Side-chain replacements in a minibinder against an NTF2 family protein

The target was a nuclear transport factor 2 (NTF2) family protein from Gammaproteobacteria, or possibly one domain of it. The site lay mainly on its beta strands, extending onto nearby loops and a helix.

Target sequence: MTEKNNLIIAQTLLQRLADAPSALSVCELFAEDVLWNIPGNEAAYPWIGKQRGKGAVTQFISESGKRLQRTHFEVHDILANERRAMIYGELAAIDLVTEKSMVTPFVITLDISNGLINSFLMMENSVAVSEASQVVPNRKP

Starting minibinder, 72 residues: SEELVFEFALFLHRALKRASEGEIGAVVRFFFRLARLLARRYGNEDFVRVVRQYVANRYGPDSRYYRYAISN

The predicted pose of the binder on its target:
């Protein structure tokens, strides 16, 4: 059924993101004109904000892999219906430039049509993410 | 132990940032051995996962450093 297929697509996305991700293999799950959105401070990271097209997926894989090191990624629940899947969890990462950590819950909403993801929305604590991206001068000599 | 995984990831990053090309292999092996010990001690596979992901992202999944990581 479409609900079961949408659940499998969400599980496959997570599997492809969890290991040494290939932008090509991840992009295969997405429609060419996907709407991509990770709301937040758009000055913090290039993948934050609303974008259109598979280029957003490629940018996320490439840029986040260079900039961040995940230290924890936990999925609490995955729910799906005929039109979408939702992934609820928590992640932690270190920004490799600022050496600051971020810890945030997340919800990824995937709208799926014709077996492809046509909308990706990732909700997270944008304050925690923005603060980790910022270099703070050393205050202790 | 989440805070310890953070400190471990930072230690790994700093060590590999300083390493010369000839030192990378030895440093990667050291961190895998340390990660396995920490994962066993704290019951937390994130230590090993961090090293695998870091090596794959920095050196590529086709690198000998990553291949050693998944084979040994």
């Amino acid at each position: 059924m479409t609900e079961k297929n949408n659940l499998i697509i969400a599980q496959t996305l997570l599997q492809r993101l969890a290991d040494a991700p290939s932008a090509l293999s991840v992009c295969e799950l997405f429609a060419e004109d996907v709407l991509w959105n990770i709301p937040g401070n758009e000055a913090a990271y290039p993948w934050i904000g609303k974008q259109r097209g598979k280029g957003a997926v490629t940018q996320f894989i490439s840029e986040s892999g260079k900039r961040l090191q995940r230290t924890h990624f936990e999925v609490h629940d995955i729910l799906a219906n005929e039109r979408r899947a939702m992934i609820y969890g928590e992640l932690a990462a270190i920004d490799l430039v600022t050496e600051k950590s971020m810890v945030t819950p997340f919800v990824i909403t995937l709208d799926i049509s014709n077996g492809l993801i046509n909308s990706f929305l990732m909700m997270e604590n944008s304050v925690a993410v923005s603060e980790a991206s910022q270099v703070v001068p050393n205050r202790k000599p | 132990s989440e805070e310890l995984v953070f400190e471990f990831a930072l230690f790994l990053h700093r060590a590999l940032k300083r390493a010369s090309e000839g030192e990378i292999g030895a440093v990667v092996r050291f961190f895998f051995r340390l990660a396995r010990l920490l994962a066993r001690r704290y019951g937390n596979e994130d230590f090993v996962r961090v090293v695998r992901q870091y090596v794959a992202n920095r050196y590529g999944p086709d690198s000998r450093y990553y291949r050693y990581a998944i084979s040994n």

All structures and outcomes here came from computational prediction, and nothing was measured in a lab.

At the start, binder helix 1 lay against target T71, I94, L96, E99 and S101. Helix 3 met target A20, G65, Q69, T71, H72 and L96, while helix 4 touched A20. Each candidate was made from the incumbent, the best design so far, and compared with it. Replacements always refer to binder residues.

The first candidate was F6K/H13Q/V50N/A56I. In helix 1, F6 had rested on target I94 and S101, and H13 had lain against L96 while hydrogen bonding to its backbone. In helix 3, V50 had touched target Q69 and T71, and A56 had met A20. The candidate ranked far lower. No reliable binding arrangement emerged. Making nonpolar contacts polar may have hurt, but no single replacement could be blamed.

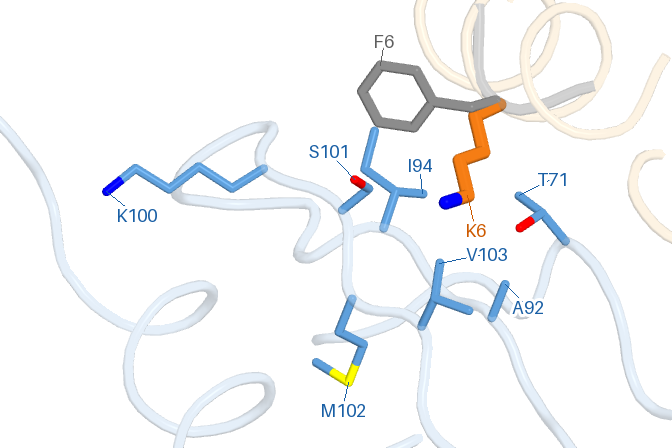
F6K overlaid on the earlier pose near target I94 and S101, with the old side chain gray, the new one orange and target residues blue. Here and below, any dashes link polar atoms that lie close in one sampled model; the text follows the consensus of the predictions, so the two can differ.

F6I/R14Q/D46E changed the same phenylalanine, along with R14, which formed a salt bridge to target E99, and D46 in helix 3, which hydrogen bonded to target H72. It underperformed heavily in silico and could not be placed with confidence. Glutamine lacks arginine's charge, and the other replacements altered shape or reach, so any of them could have contributed.

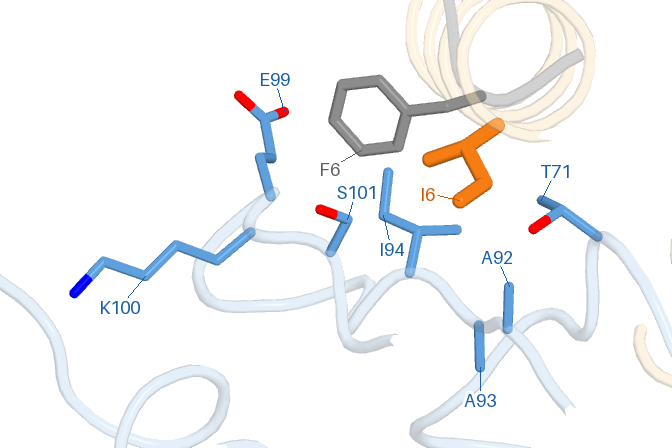
F6I overlaid on the earlier pose, with target T71, I94, E99 and S101.

E2R reversed the charge of a residue at the start of helix 1 that only grazed target H72. This candidate ranked higher and became the incumbent. R2 lay against H72 and formed a salt bridge with target E90. A long, positive side chain probably suited that acidic neighbor better than glutamate had.

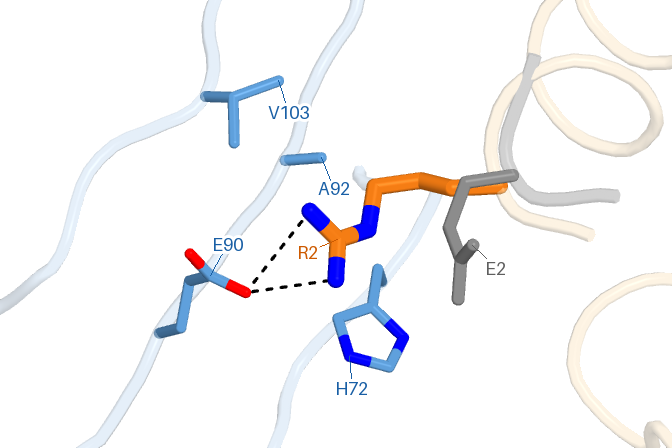
E2R beside target H72, E90, A92 and V103.

R64E reversed a charge in helix 4, where the arginine had no lasting contact with the target. The ranking was essentially unchanged, and the incumbent stayed. The glutamate also found no partner, which suggested that charge mattered little here.

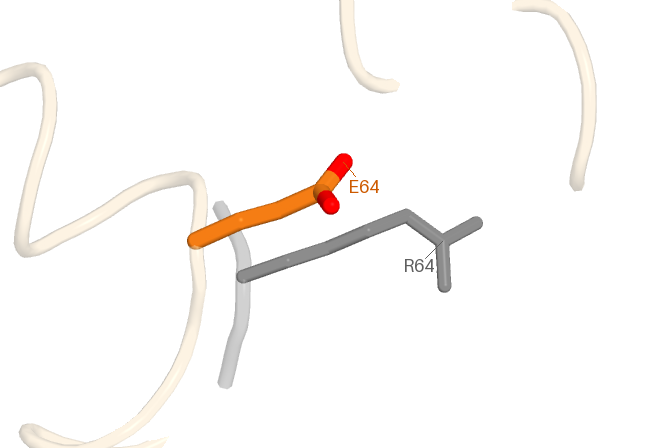
R64E, with no target residue near enough to draw.

R2K/F6H/L10Y altered the contact face of helix 1, where R2 met target H72 and E90, F6 met I94 and S101, and L10 lay on I94 and E99. It ranked far below the incumbent. The binder adopted a different pose, with K2 and H6 disengaged and Y10 just brushing target D77 and L79. More polar side chains over I94 may have undermined the original placement.

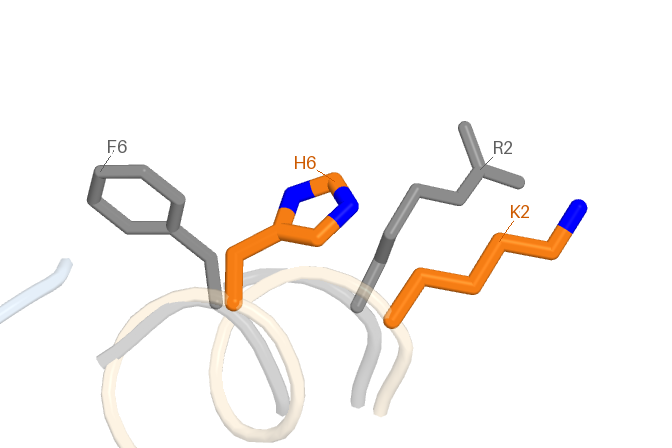
F6H and R2K, with the old binder overlaid on the new pose and no target residue within drawing range.

F6R, made alone, put a flexible, charged side chain in place of the ring on target I94 and S101. The candidate underperformed by a wide margin in silico, with no dependable pose. In this background, the ring's nonpolar packing seemed to be something arginine could not supply.

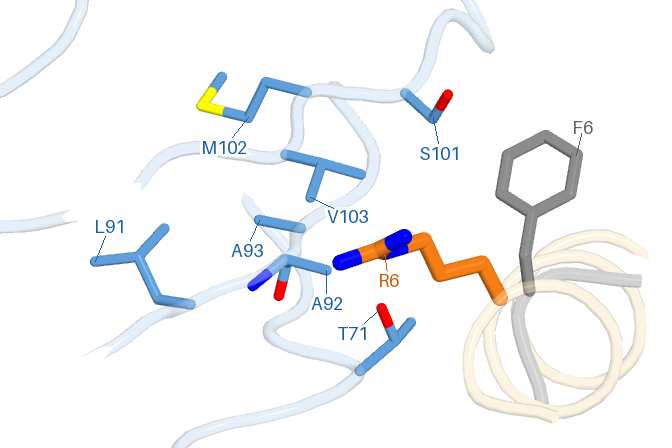
F6R overlaid on the earlier pose near target T71, A92, S101 and V103.

F32A removed a helix 2 ring that made no persistent target contact. It ranked about level with the incumbent and was not kept. A32 stayed off the interface too. A salt bridge that the incumbent made from binder R52 to target D19 disappeared, apparently at little cost.

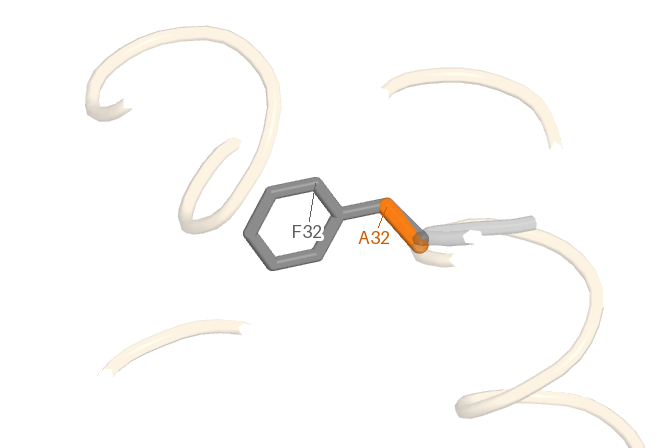
F32A, with no target residue close enough to show.

F6R/F11A/R67A combined replacement of the ring on target I94 and S101 with alanines at F11 in helix 1 and R67 in helix 4, neither of which had engaged the target. It outperformed the incumbent in silico, and all three replacements were carried forward. R6 lay against I94, presumably through its aliphatic stem, and the alanines made no steady contact. Binder D46 lost its hydrogen bond to target H72, and V50 came off target T71. Since F6R alone had fared so poorly, one or both alanines evidently changed its effect, though the contacts did not explain how.

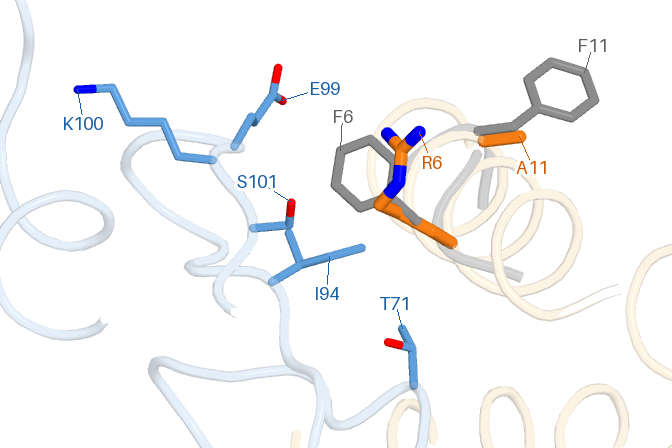
F6R and F11A with target T71, I94, E99, K100 and S101.

A56G removed the helix 3 methyl group that rested on target A20. The candidate ranked much the same and was not adopted. Glycine only skimmed A20, and the bridge from binder R52 to target D19 was lost, so neither contact appeared decisive.

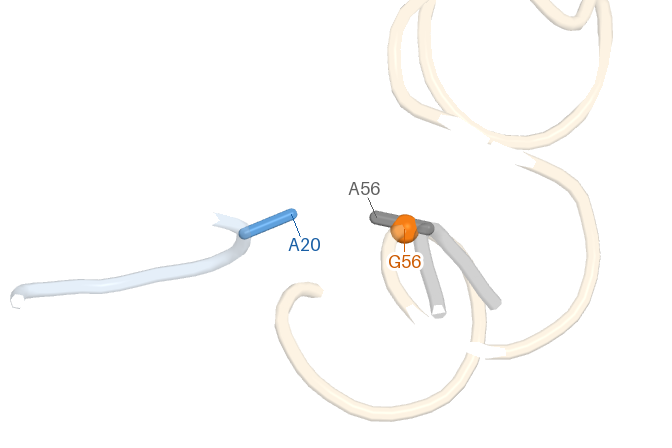
A56G next to target A20.

A26R placed a long, charged side chain at a helix 2 position with no regular target contact. There was no appreciable change in rank, probably because the arginine did not engage the target either. The incumbent remained.

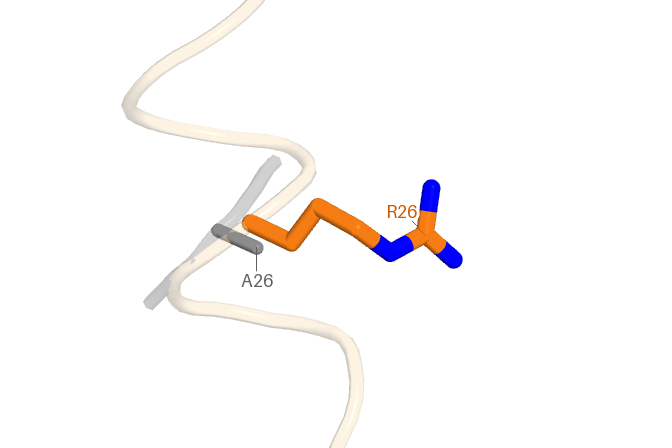
A26R, with no target residue in drawing range.

A9W enlarged a helix 1 alanine that lightly touched target Q69, T71 and I94. This candidate ranked far lower, and its placement on the target was uncertain. The likely reason was that the indole needed more room than the space between helix and strands allowed.

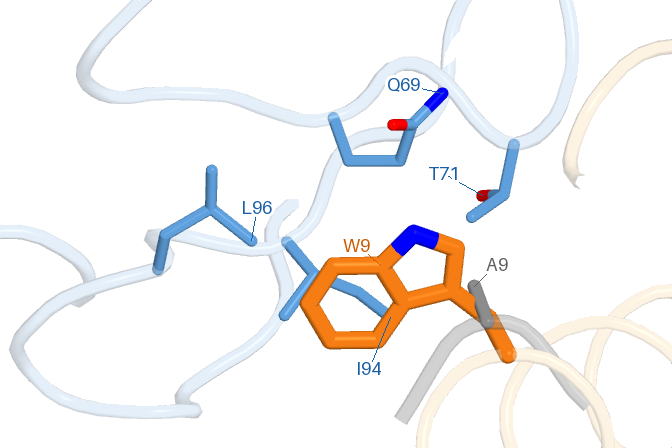
A9W among target Q69, T71, I94 and L96.

R2I/V50T/R52S replaced the arginine on target H72 and E90, the valine on target Q69, and the helix 3 arginine paired with target D19. In silico, it underperformed severely. I2 still touched H72 and T50 still touched Q69, but the salt bridges to E90 and D19 were gone. Binder R6 gained contact with target S101, and D46 regained its bond to H72. Losing the charge pairs while making position 50 more polar may have outweighed those gains.

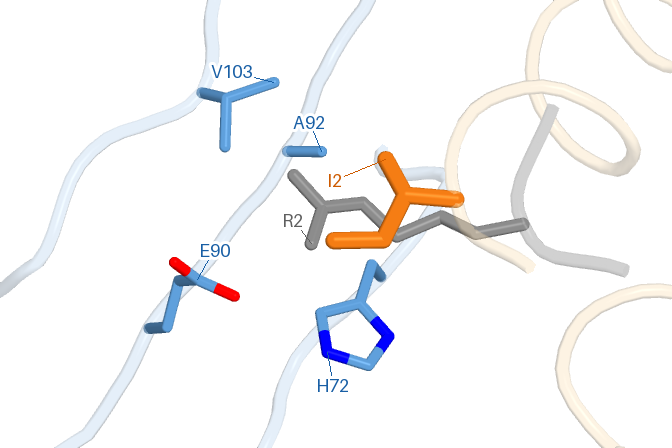
R2I near target H72, E90, A92 and V103.

R2P/R6Q/F32A/V48I changed the arginine on target H72 and E90, the arginine on target I94, and noncontacting residues in helices 2 and 3. It ranked on a par with the incumbent, which was retained. P2 made no steady contact, Q6 kept the packing on I94, and A32 and I48 stayed off the target. Binder R52 lost target D19, while D46 and V50 recovered target H72 and T71, respectively. Those recoveries may have compensated, and the E90 salt bridge was evidently dispensable in this combination.

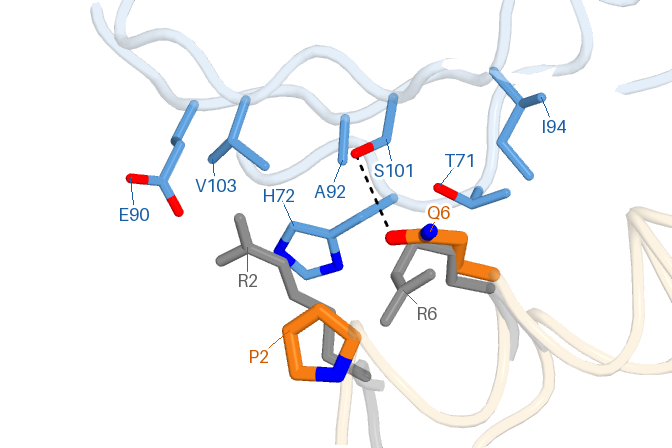
R6Q and R2P with target T71, H72, E90, I94 and S101.

In R6Y/E45D/Q53N, the old R6 had leaned on target I94, while in helix 3 E45 had no steady partner and Q53 hydrogen bonded to target Q69. The candidate ranked lower. Y6 covered target I94 and S101, D45 remained unengaged, and the shorter N53 bonded to target D19 instead of Q69. Binder V50 gained target T71, but L10 came off I94. Either that loss or the switched hydrogen bond could have accounted for the drop.

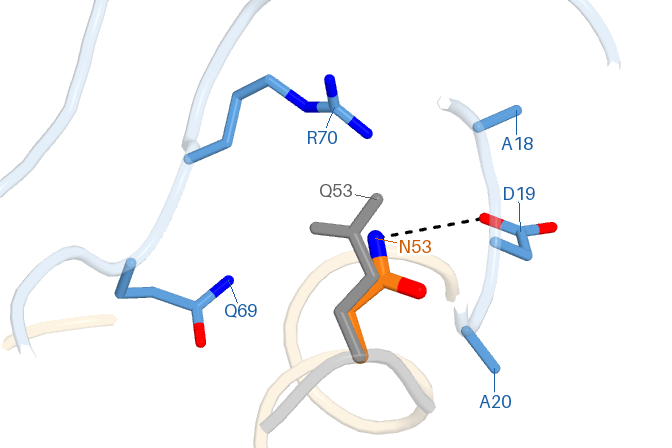
Q53N near target D19, A20, Q69 and R70.

S20R/A26R/F32A/L37R changed a loop serine and three helix 2 residues, none in sustained contact with the target. It ranked higher and took over as incumbent with all four replacements. The new side chains stayed off the target, but binder D46 hydrogen bonded to target H72 and the backbone of Y54 to target Q69, while R52 let go of target D19. The benefit looked indirect, perhaps through helix packing or added positive charge. A26R and F32A had each been neutral alone in earlier incumbents, and no replacement could be singled out.

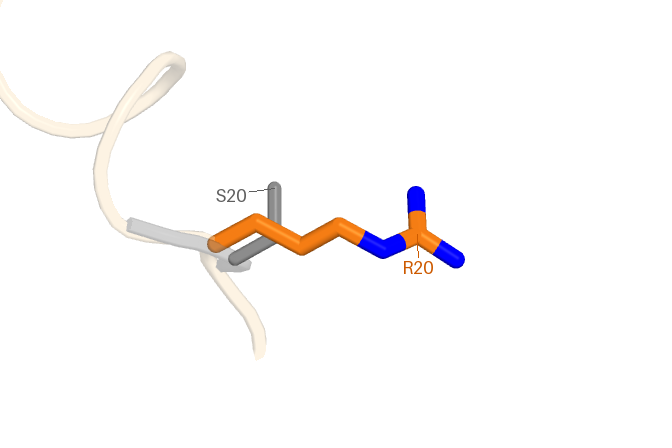
S20R, with no target residue near enough to appear.

L10Y/H13K/N57L replaced the leucine on target I94 and E99, the histidine on target L96, and a helix 3 asparagine on target G65. The latter two had hydrogen bonded to their partners' backbones. The candidate underperformed greatly in silico and yielded no trustworthy pose. A leucine side chain cannot hydrogen bond, and tyrosine and lysine may have fitted poorly around I94 and L96.

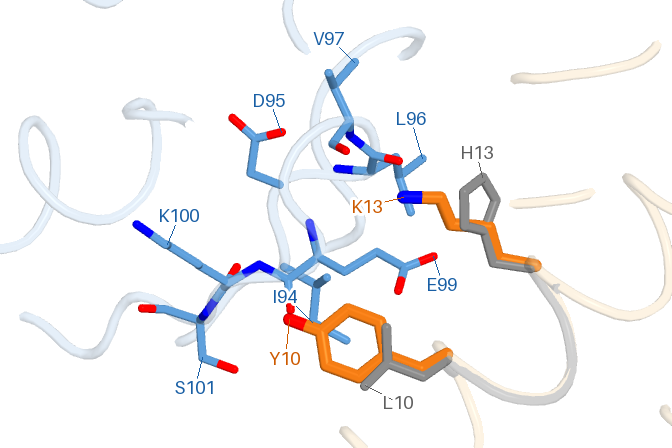
L10Y and H13K overlaid on the earlier pose near target I94, L96 and E99.

R6I/A9D/P61L altered the arginine on target I94, the alanine grazing target Q69, T71 and I94, and a loop proline with no stable contact. It ranked far lower, and the binding arrangement was left unresolved. Burying aspartate's charge beside I94 was a plausible cause, though the branched isoleucine or the altered loop could also have mattered.

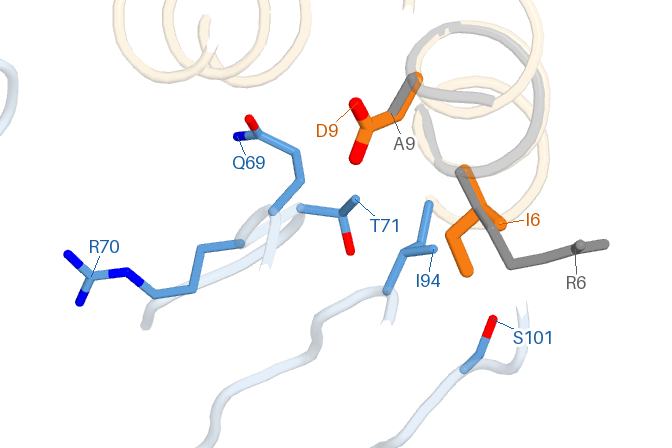
A9D and R6I overlaid on the earlier pose with target Q69, T71, I94 and S101.

A9F put a phenyl ring on that same alanine, close to target Q69, T71 and I94. The candidate sharply underperformed the incumbent in silico. F9 packed against target Q69, I94 and L96, but binder V50 and Y54 both lost Q69, including the backbone hydrogen bond from Y54. The ring seemed to win its contacts at the expense of helix 3, consistent with the crowding inferred for tryptophan.

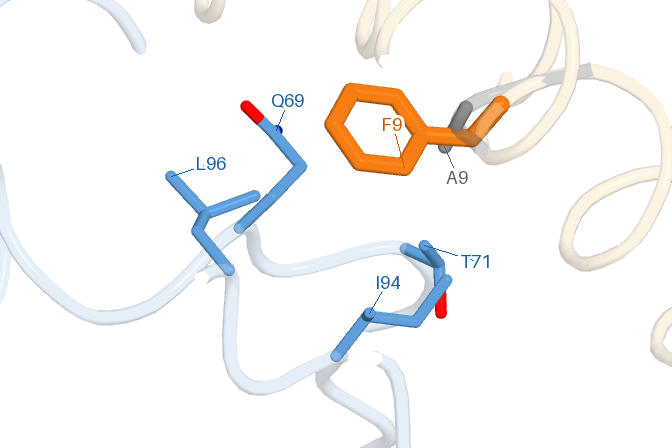
A9F among target Q69, T71, I94 and L96.

The best design overall carried E2R/F6R/F11A/S20R/A26R/F32A/L37R/R67A. It ranked far higher than the start, and its interface was predicted with confidence.

Final sequence: SRELVREFALALHRALKRAREGEIGRVVRFFARLARRLARRYGNEDFVRVVRQYVANRYGPDSRYYAYAISN

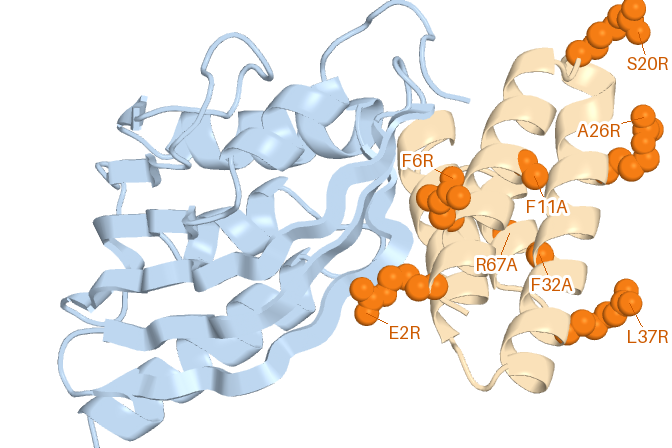
The whole final complex, with the target pale blue, the binder pale orange and side chains that differ from the start as orange spheres.

The predictions favored a binder whose helix 1 covered target I94 and L96, with a small A9, a nonpolar L10 and an H13 able to hydrogen bond to the target backbone. Positive side chains flanked this patch, R2 pairing with target E90, and R14 and K17 with target E99. Arginine beat glutamate at position 2, although proline was tolerated in one combination. Position 6 called for a side chain lying on I94, and phenylalanine, arginine or glutamine served, depending on the rest of the sequence.

On helix 3, the favored design set V50 against target Q69 and T71, Y54 against Q69 and L96, and A56 against A20, where glycine was also tolerated. Hydrogen bonds ran from binder D46 to target H72, from Q53 and the Y54 backbone to target Q69, and from N57 to the backbone of target G65. The clearest thing to avoid was bulk at position 9. Candidates that replaced L10, H13 or V50 also ranked far lower, though always with other changes present. Positions off the interface were worth varying, since both combinations that were carried forward included them.